Editing a minibinder against the MGS-like domain of carbamoyl phosphate synthase

The target was the MGS-like domain of the carbamoyl phosphate synthase large chain from Lactobacillus helveticus.

Target sequence: MQLPENGNVLLTIEDRDKEKILPIAKRFARIGYRIFATKGTANFLKKNDLHVELVTKVHEDEQADDNILNELRDGKIDLVINTMGHDIEKNSDGFIIRQMAIQQNVPLLTALDTADALLKSLENRSFATDALK

Starting binder: MKKSEFVVDKIAKAFGVDENGKITNEKYKKLDTEEFAELFKKILKDSDVKGSVHFSKDEAALELPGYLITVVYDENGEPVLTVIKI

Co-folded model of the target and the binder:
């Protein structure tokens, strides 16, 4: 699967990782990605001056166009970064989002070091494009 | 990138990856993330391609020039391979 230059990334991040996700989110924004997040993550990122598209959680308005599962089904999300605690419950929002991303063949990263590796490659792609000018 | 693409194709073929990314080769279906990481390290060692390997409880990843390959597990605990082209 090819990641677009100006893609849509969904961030669903557990509380202990929110400080770590902030520089990652800034880097995605810098390379032209739109950032989608659930309320807790969105509020944190907005407080730190990032533009973020809010999506509703799994069990909130299931008929809403901005519900996280509908966004995934409609192919509007190009990449999911989803971190969870050590105790993964099958009915948790984090687990359901993870499984929907897998079912819909949306690229899924569950570790921040993997997200960092992907960003380094995407940033290098953007630099190489500029160098050709 | 030519070398990366060869490694990617070799992995997909060996794992028996279907259209949904599910690993169908019985040899690999029961590996955990650390075991996938060790396999990726061996594949890198046997190739001329520079790369790195990452793993956690939930994910194994192989970083190649122009590619990121991930293995995660579905709701049945079965491994799913994704090839991300950059």
């Amino acid at each position: 699967m090819q990641l677009p230059e100006n893609g849509n990334v969904l961030l669903t991040i557990e509380d202990r990782d929110k400080e770590k996700i902030l520089p990652i989110a800034k880097r995605f924004a810098r390379i032209g990605y739109r950032i989608f997040a659930t309320k807790g993550t969105a509020n944190f990122l907005k407080k730190n001056d990032l533009h973020v598209e809010l999506v509703t959680k799994v069990h909130e308005d299931e008929q809403a166009d901005d519900n996280i599962l509908n966004e995934l089904r409609d192919g509007k999300i190009d990449l999911v970064i989803n971190t969870m605690g050590h105790d993964i419950e099958k009915n948790s929002d984090g687990f359901i989002i993870r499984q929907m991303a897998i079912q819909q063949n949306v690229p899924l990263l569950t570790a921040l070091d993997t997200a960092d590796a992907l960003l380094k490659s995407l940033e290098n792609r953007s630099f190489a494009t500029d160098a050709l000018k | 990138m030519k070398k990366s693409e060869f490694v990617v194709d070799k992995i997909a073929k060996a794992f028996g990856v279907d259209e949904n990314g599910k690993i169908t080769n019985e040899k690999y279906k029961k590996l955990d993330t650390e075991e996938f990481a060790e396999l990726f390290k061996k594949i890198l060692k046997d190739s001329d391609v520079k790369g790195s390997v990452h793993f956690s409880k939930d994910e194994a990843a192989l970083e190649l020039p122009g590619y990121l390959i991930t293995v995660v597990y579905d709701e049945n605990g079965e491994p799913v391979l994704t090839v991300i082209k950059i």

All structures and outcomes here came from computational prediction, and none was measured in an experiment.

1. With K22→E and T70→E in the binder, the candidate ranked lower than the starting design. Position 22 made no lasting target contact either way. T70, on strand 3, had grazed the target's L108, L109 and T114, whereas the glutamate lay against L109. A charge beside that leucine was the likely cost, though neither edit was tested alone.

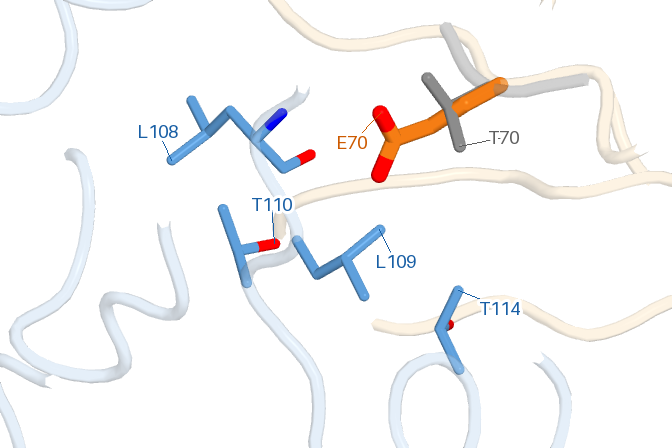
T70→E near target L108, L109, T110 and T114, with the old side chain gray, the new one orange and target residues blue. Each close-up shows one of several predicted models, with close polar atoms joined by dashes; the description keeps to bonds found in a majority of the models.

2. V83→I, I84→E and K85→E greatly reduced predicted binding. This part of strand 4 had formed backbone hydrogen bonds with the target's M1 and L3, while I84 rested against target L3 and P107. The candidate could not be placed reliably, so its contacts were unknown. Putting a charge at hydrophobic position 84 may have upset the pairing.

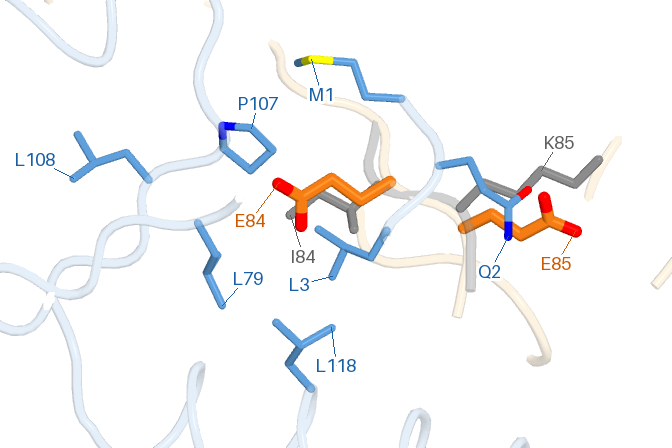
I84→E and K85→E overlaid on the earlier pose, near target M1, Q2, L3 and P107.

3. V80→I and V83→F left predicted binding essentially unchanged, and neither was kept. Isoleucine at 80 met the target's I102 as valine had. Position 83 held target M1 through a backbone hydrogen bond both before and after, which probably explained its tolerance of a much larger side chain.

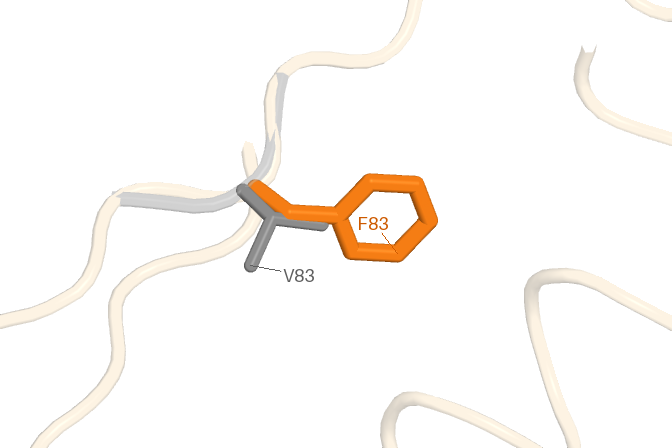
V83→F, with no target residue near enough to be drawn.

4. The candidate carrying H54→K, D58→Y and E59→L ranked far lower, with no dependable placement on the target. H54 had been marginal, but D58 had formed a salt bridge with target R98, and E59 had hydrogen-bonded to target T114 and the backbone of T110 and A111. Tyrosine lacks the charge and leucine's side chain cannot hydrogen-bond, so removing the two acids was the likeliest cause.

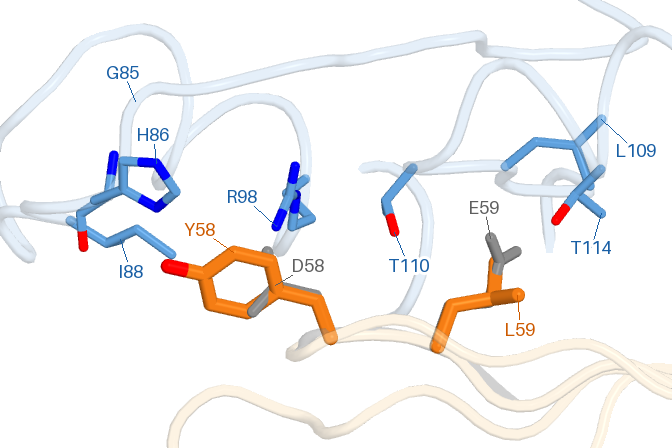
D58→Y and E59→L overlaid on the earlier pose, near target H86, R98, T110 and T114.

5. After L68→F and K85→Y, the ranking stayed about level and the starting design remained in place. F68 added target A117 to the leucine's contacts with T114 and L118, and Y85 preserved the backbone pairing. Elsewhere, binder E63 gained a hydrogen bond to target S121, while binder E59 lost its bond to target A111 and binder I86 left target L118. Gains and losses may have cancelled.

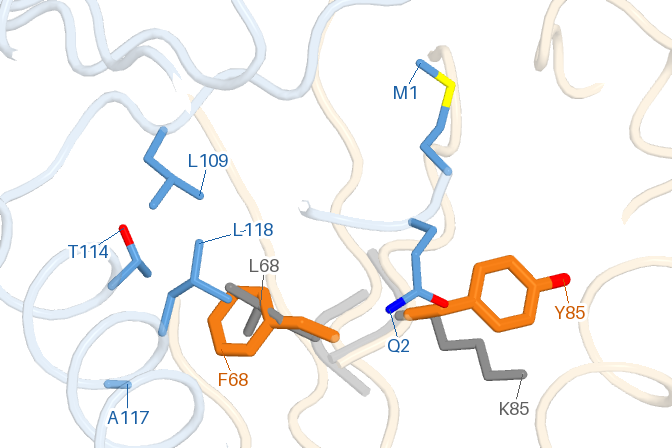
L68→F and K85→Y with target M1, Q2, T114, A117 and L118.

6. E63→L and E78→K improved predicted binding, making this the best design so far. E63, on strand 2, had only brushed A117 and S121 on a target helix, whereas leucine settled against A117. An alanine's methyl group suits a nonpolar neighbour better than a carboxylate. That made L63 the more plausible contributor, although K78, which had no stable target contact, could have helped indirectly. Both were carried forward.

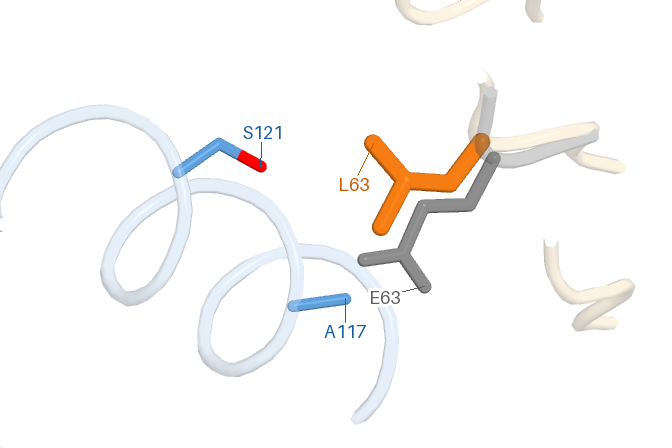
E63→L beside target A117 and S121.

7. Adding G21→R and K50→A made no appreciable difference to the rank, so both were dropped. Where glycine had offered no stable contact, arginine reached from its loop to hydrogen-bond with the target's N105 and the backbone of I102. Position 50 stayed out of the interface. The new bonds brought no evident gain, perhaps because exposed polar groups already bond well with water.

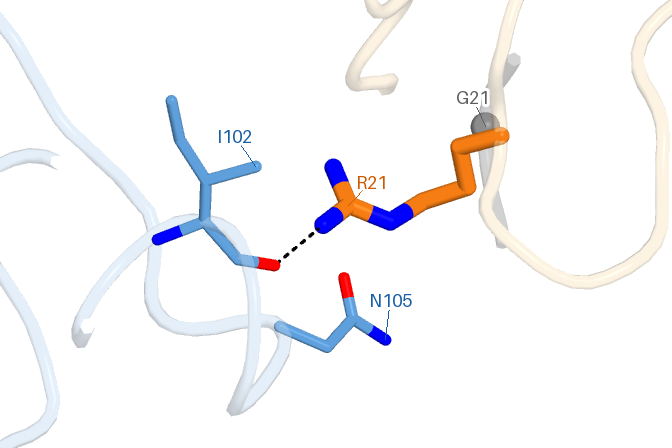
G21→R beside target I102 and N105.

8. Predicted binding was reduced by H54→S and E75→L. Serine gave up the histidine's contact with target A117 and only skimmed T114. L75 lay against the target's K90, F95 and Q99, but the hydrogen bonds from the binder backbone to K90 and Q99 disappeared. Either loss could have mattered.

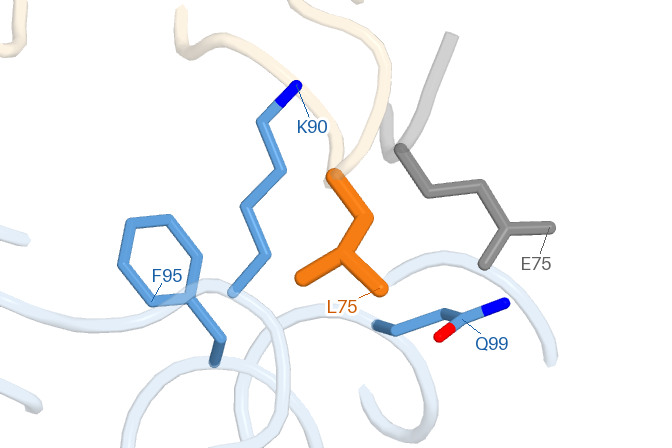
E75→L among target K90, F95 and Q99.

9. L63→F with E75→I ranked about even with the best design so far and was not adopted. The ring extended position 63's reach from target A117 to T114 and L118, but binder L68 lost target T114 and binder E59 lost a hydrogen bond to target T110. I75 retained contact with target F95 and the backbone bond to Q99, suggesting that a charge was not essential at 75.

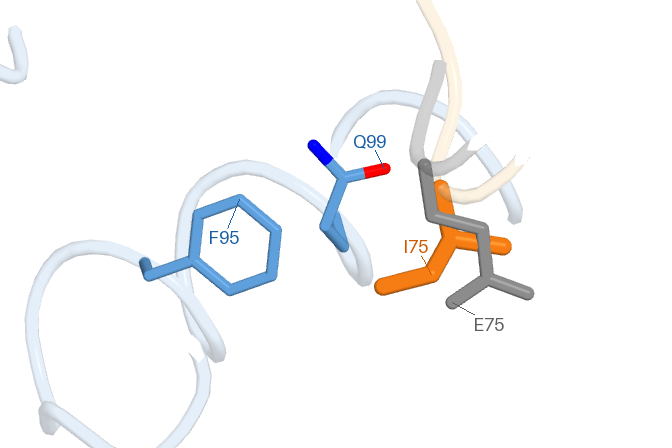
E75→I next to target F95 and Q99.

10. K10→Y, G21→R and L39→A gave roughly unchanged predicted binding, and none was retained. The helix positions 10 and 39 had no persistent target contact before or after. R21 again bonded to target N105 and the I102 backbone, while binder E59 lost a bond to target T110. Once more, extra contacts from the arginine did not translate into a higher rank.

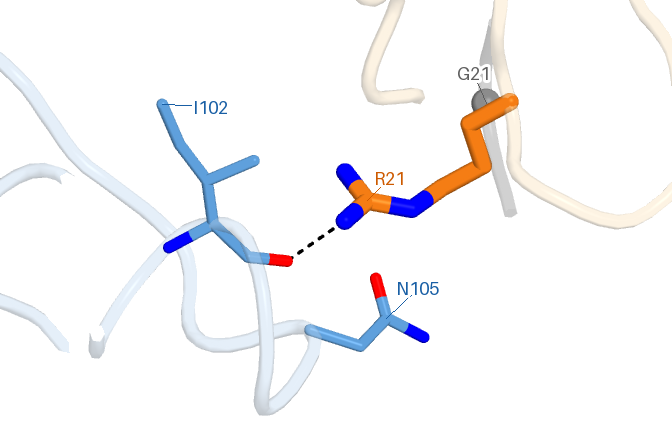
G21→R with target I102 and N105.

11. Combining L63→F, V72→T and Y73→F sharply reduced predicted binding. T72 still touched target I102, and F73 kept the backbone bond to target Q99. F63 spread over the target's T114, A117 and L118, while binder L68 lost T114 and L118 and binder E59 lost its bond to target A111. Since F63 had been tolerated in candidate 9, suspicion fell on the other edits or the combination, such as a polar threonine beside the target isoleucine.

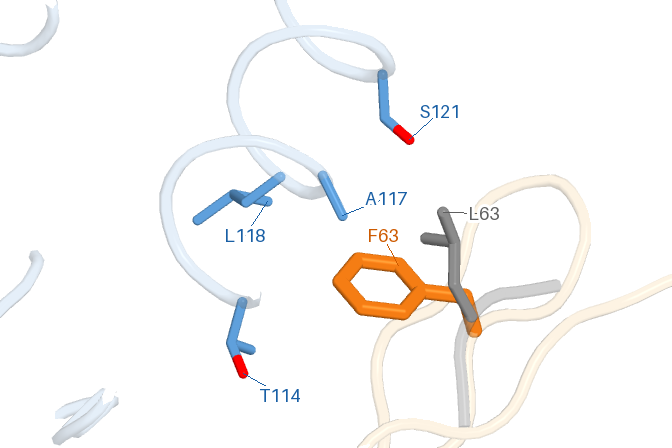
L63→F facing target T114, A117, L118 and S121.

12. L63→Y and V83→Y ranked far below the best design so far. Y63 kept target A117 and hydrogen-bonded to the backbone of T114, but Y83 lost the backbone pairing with target M1. Binder E59 and L68 also lost hold of target L109 and L118, respectively. Phenylalanine had been tolerated at each position, so bulk alone seemed an incomplete explanation; the hydroxyls or the two rings together may have shifted the fit.

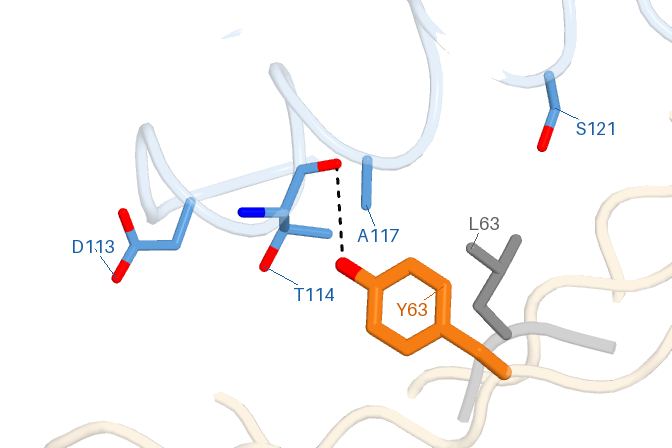
L63→Y near target D113, T114, A117 and S121.

13. With G21→R, T70→V and T82→Q, the candidate ranked higher and became the best design so far, carrying all three forward. Valine turned a glancing contact with target L109 into a closer, nonpolar one. Q82 traded target M1 for L108, lying against it and hydrogen-bonding to its backbone, and R21 bonded to target N105. Because R21 had brought no gain in two earlier candidates, V70 and Q82 looked the likelier contributors, though neither was isolated.

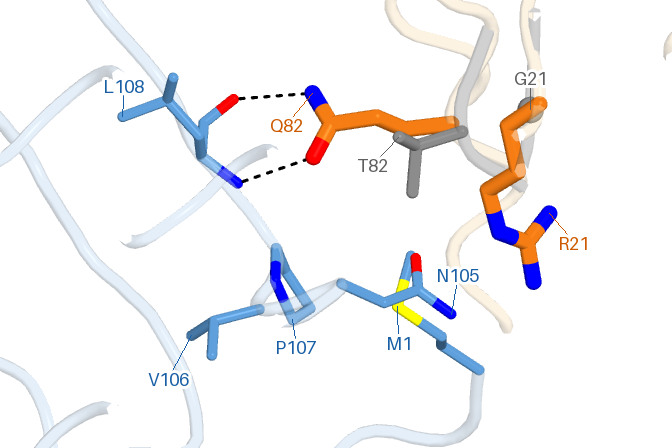
T82→Q and G21→R with target M1, N105, P107 and L108.

14. V72→E and V80→I lowered the rank. I80 stayed against target I102, as in the neutral candidate 3, which pointed toward position 72. There, glutamate abandoned I102 for a hydrogen bond to target T110, and the salt bridge from binder D58 to target R98 vanished. The new bond apparently did not repay those losses.

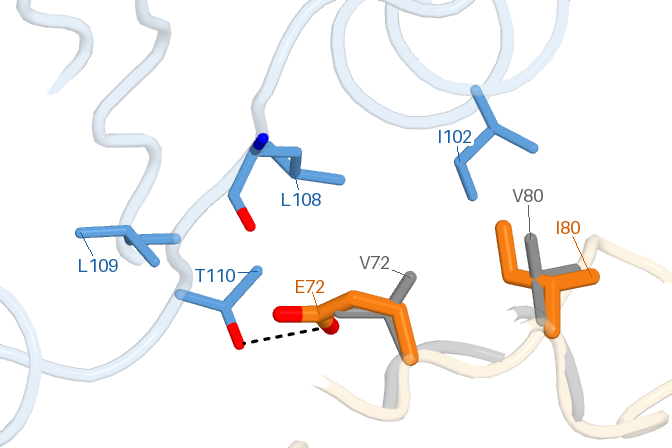
V72→E and V80→I near target I102, L108, L109 and T110.

15. L63→E and Q82→T, both returns to starting residues, reduced predicted binding. E63 made only faint contact with target A117 and S121, and T82 touched target P107 in place of bonding to the L108 backbone. This supported the value of L63 and Q82 as a pair, without showing how much each supplied.

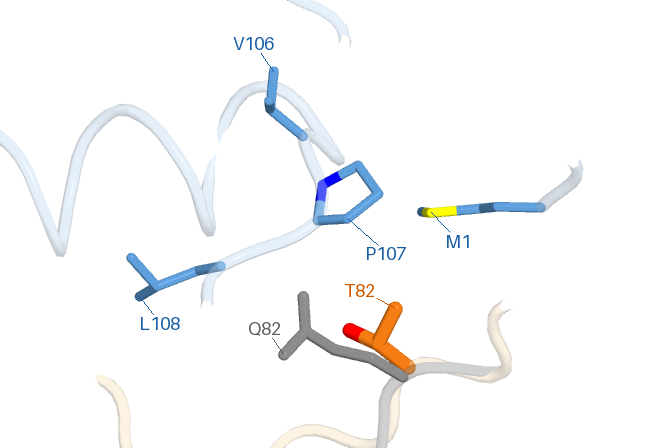
Q82→T near target M1, V106, P107 and L108.

16. For K57→Q and E59→R, predicted binding was greatly reduced. K57 had little to lose, having only grazed target H86. E59 had nestled against the target's L109, T110, A111 and T114, hydrogen-bonding to both threonines. Arginine kept a bond to T114 and found a salt bridge with target D113, but lost the rest, and binder D58 parted from target R98. The site appeared to need a hydrogen-bond acceptor, which arginine's side chain is not.

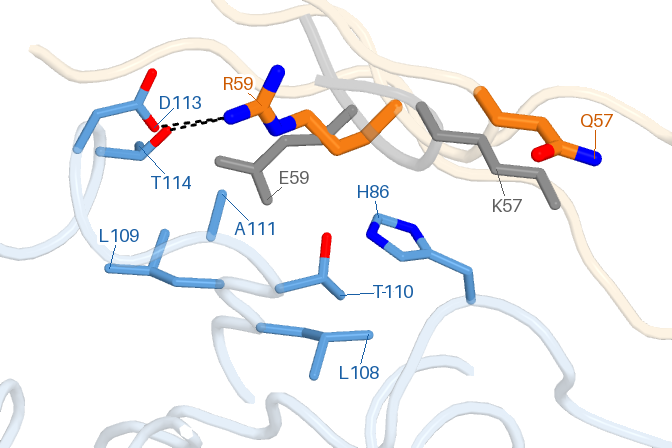
E59→R and K57→Q with target H86, T110, A111, D113 and T114.

17. R21→K, K57→S and V80→E ranked below the best design so far. Lysine lost the arginine's hydrogen bond to target N105, serine lost the faint contact with target H86, and E80 scarcely reached target I102. Binder E59 also shed bonds to target T110 and T114. Replacing a nonpolar partner of I102 with an acid was a plausible cause, but the three effects could not be separated.

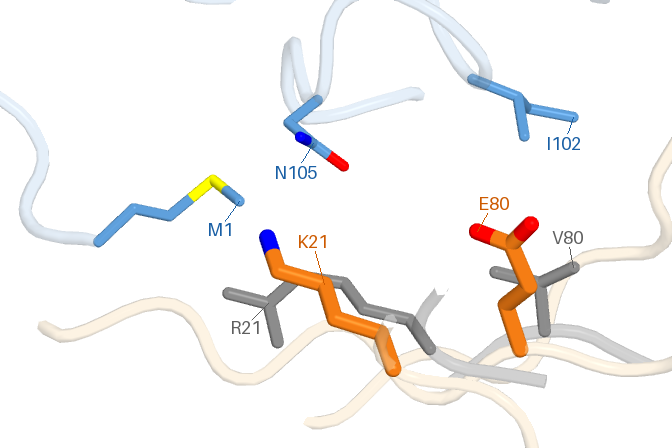
R21→K and V80→E around target M1, I102 and N105.

18. E75→Y together with I84→F reduced predicted binding. Y75 kept the contacts with target F95 and Q99 and added K90. F84 stayed on target P107 but exchanged L3 for M1, and binder I86 lost target L122. The losses clustered at the end of strand 4, suggesting that the ring fitted there less well than isoleucine.

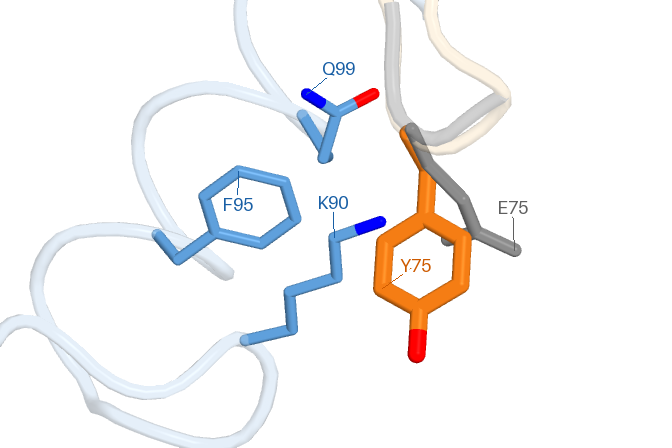
E75→Y beside target K90, F95 and Q99.

The best design overall was candidate 13, which carried G21→R, E63→L, T70→V, E78→K and T82→Q. It ranked far higher than the start, and its interface was predicted with confidence.

Final binder: MKKSEFVVDKIAKAFGVDENRKITNEKYKKLDTEEFAELFKKILKDSDVKGSVHFSKDEAALLLPGYLIVVVYDENGKPVLQVIKI

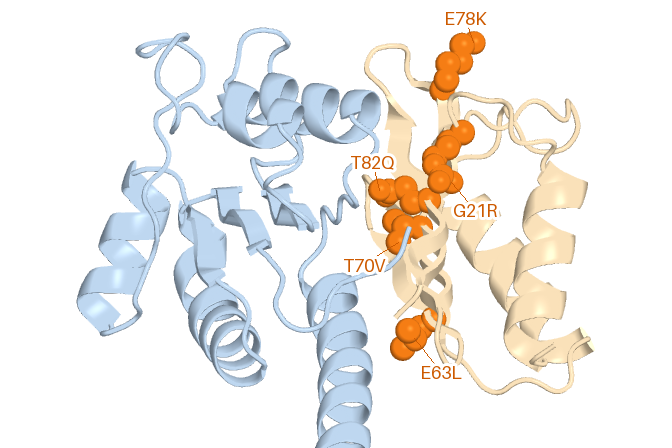
The final complex, with the target pale blue, the binder pale orange and side chains that differ from the start as orange spheres.

For this target, the predictions favored an acidic anchor with moderately sized nonpolar side chains around it. The anchor was binder E59, accepting hydrogen bonds around target T110 and T114, with binder D58 paired to target R98. The favored nonpolar matches, binder first, were L63 with A117, L68 with T114 and L118, V70 with L109, V72 and V80 with I102, and I84 with L3 and P107. Binder I86 covered target L118, S121 and L122, but was never varied.

They also favored keeping the backbone of binder positions 83 and 85 paired with the target's N-terminus, with glutamine at 82 reaching the backbone of target L108. Binder positions 75, 83 and 85 accepted some different side chains in candidates that preserved their backbone bonds to target Q99, M1 and L3.

The edits to avoid, all judged in combination with others, were replacing binder E59, placing acids at 63, 70, 72, 80 or 84, and making 72 polar. Aromatic replacements at the interface never came with a higher rank, and added contacts did little for predicted binding when established ones were lost in exchange.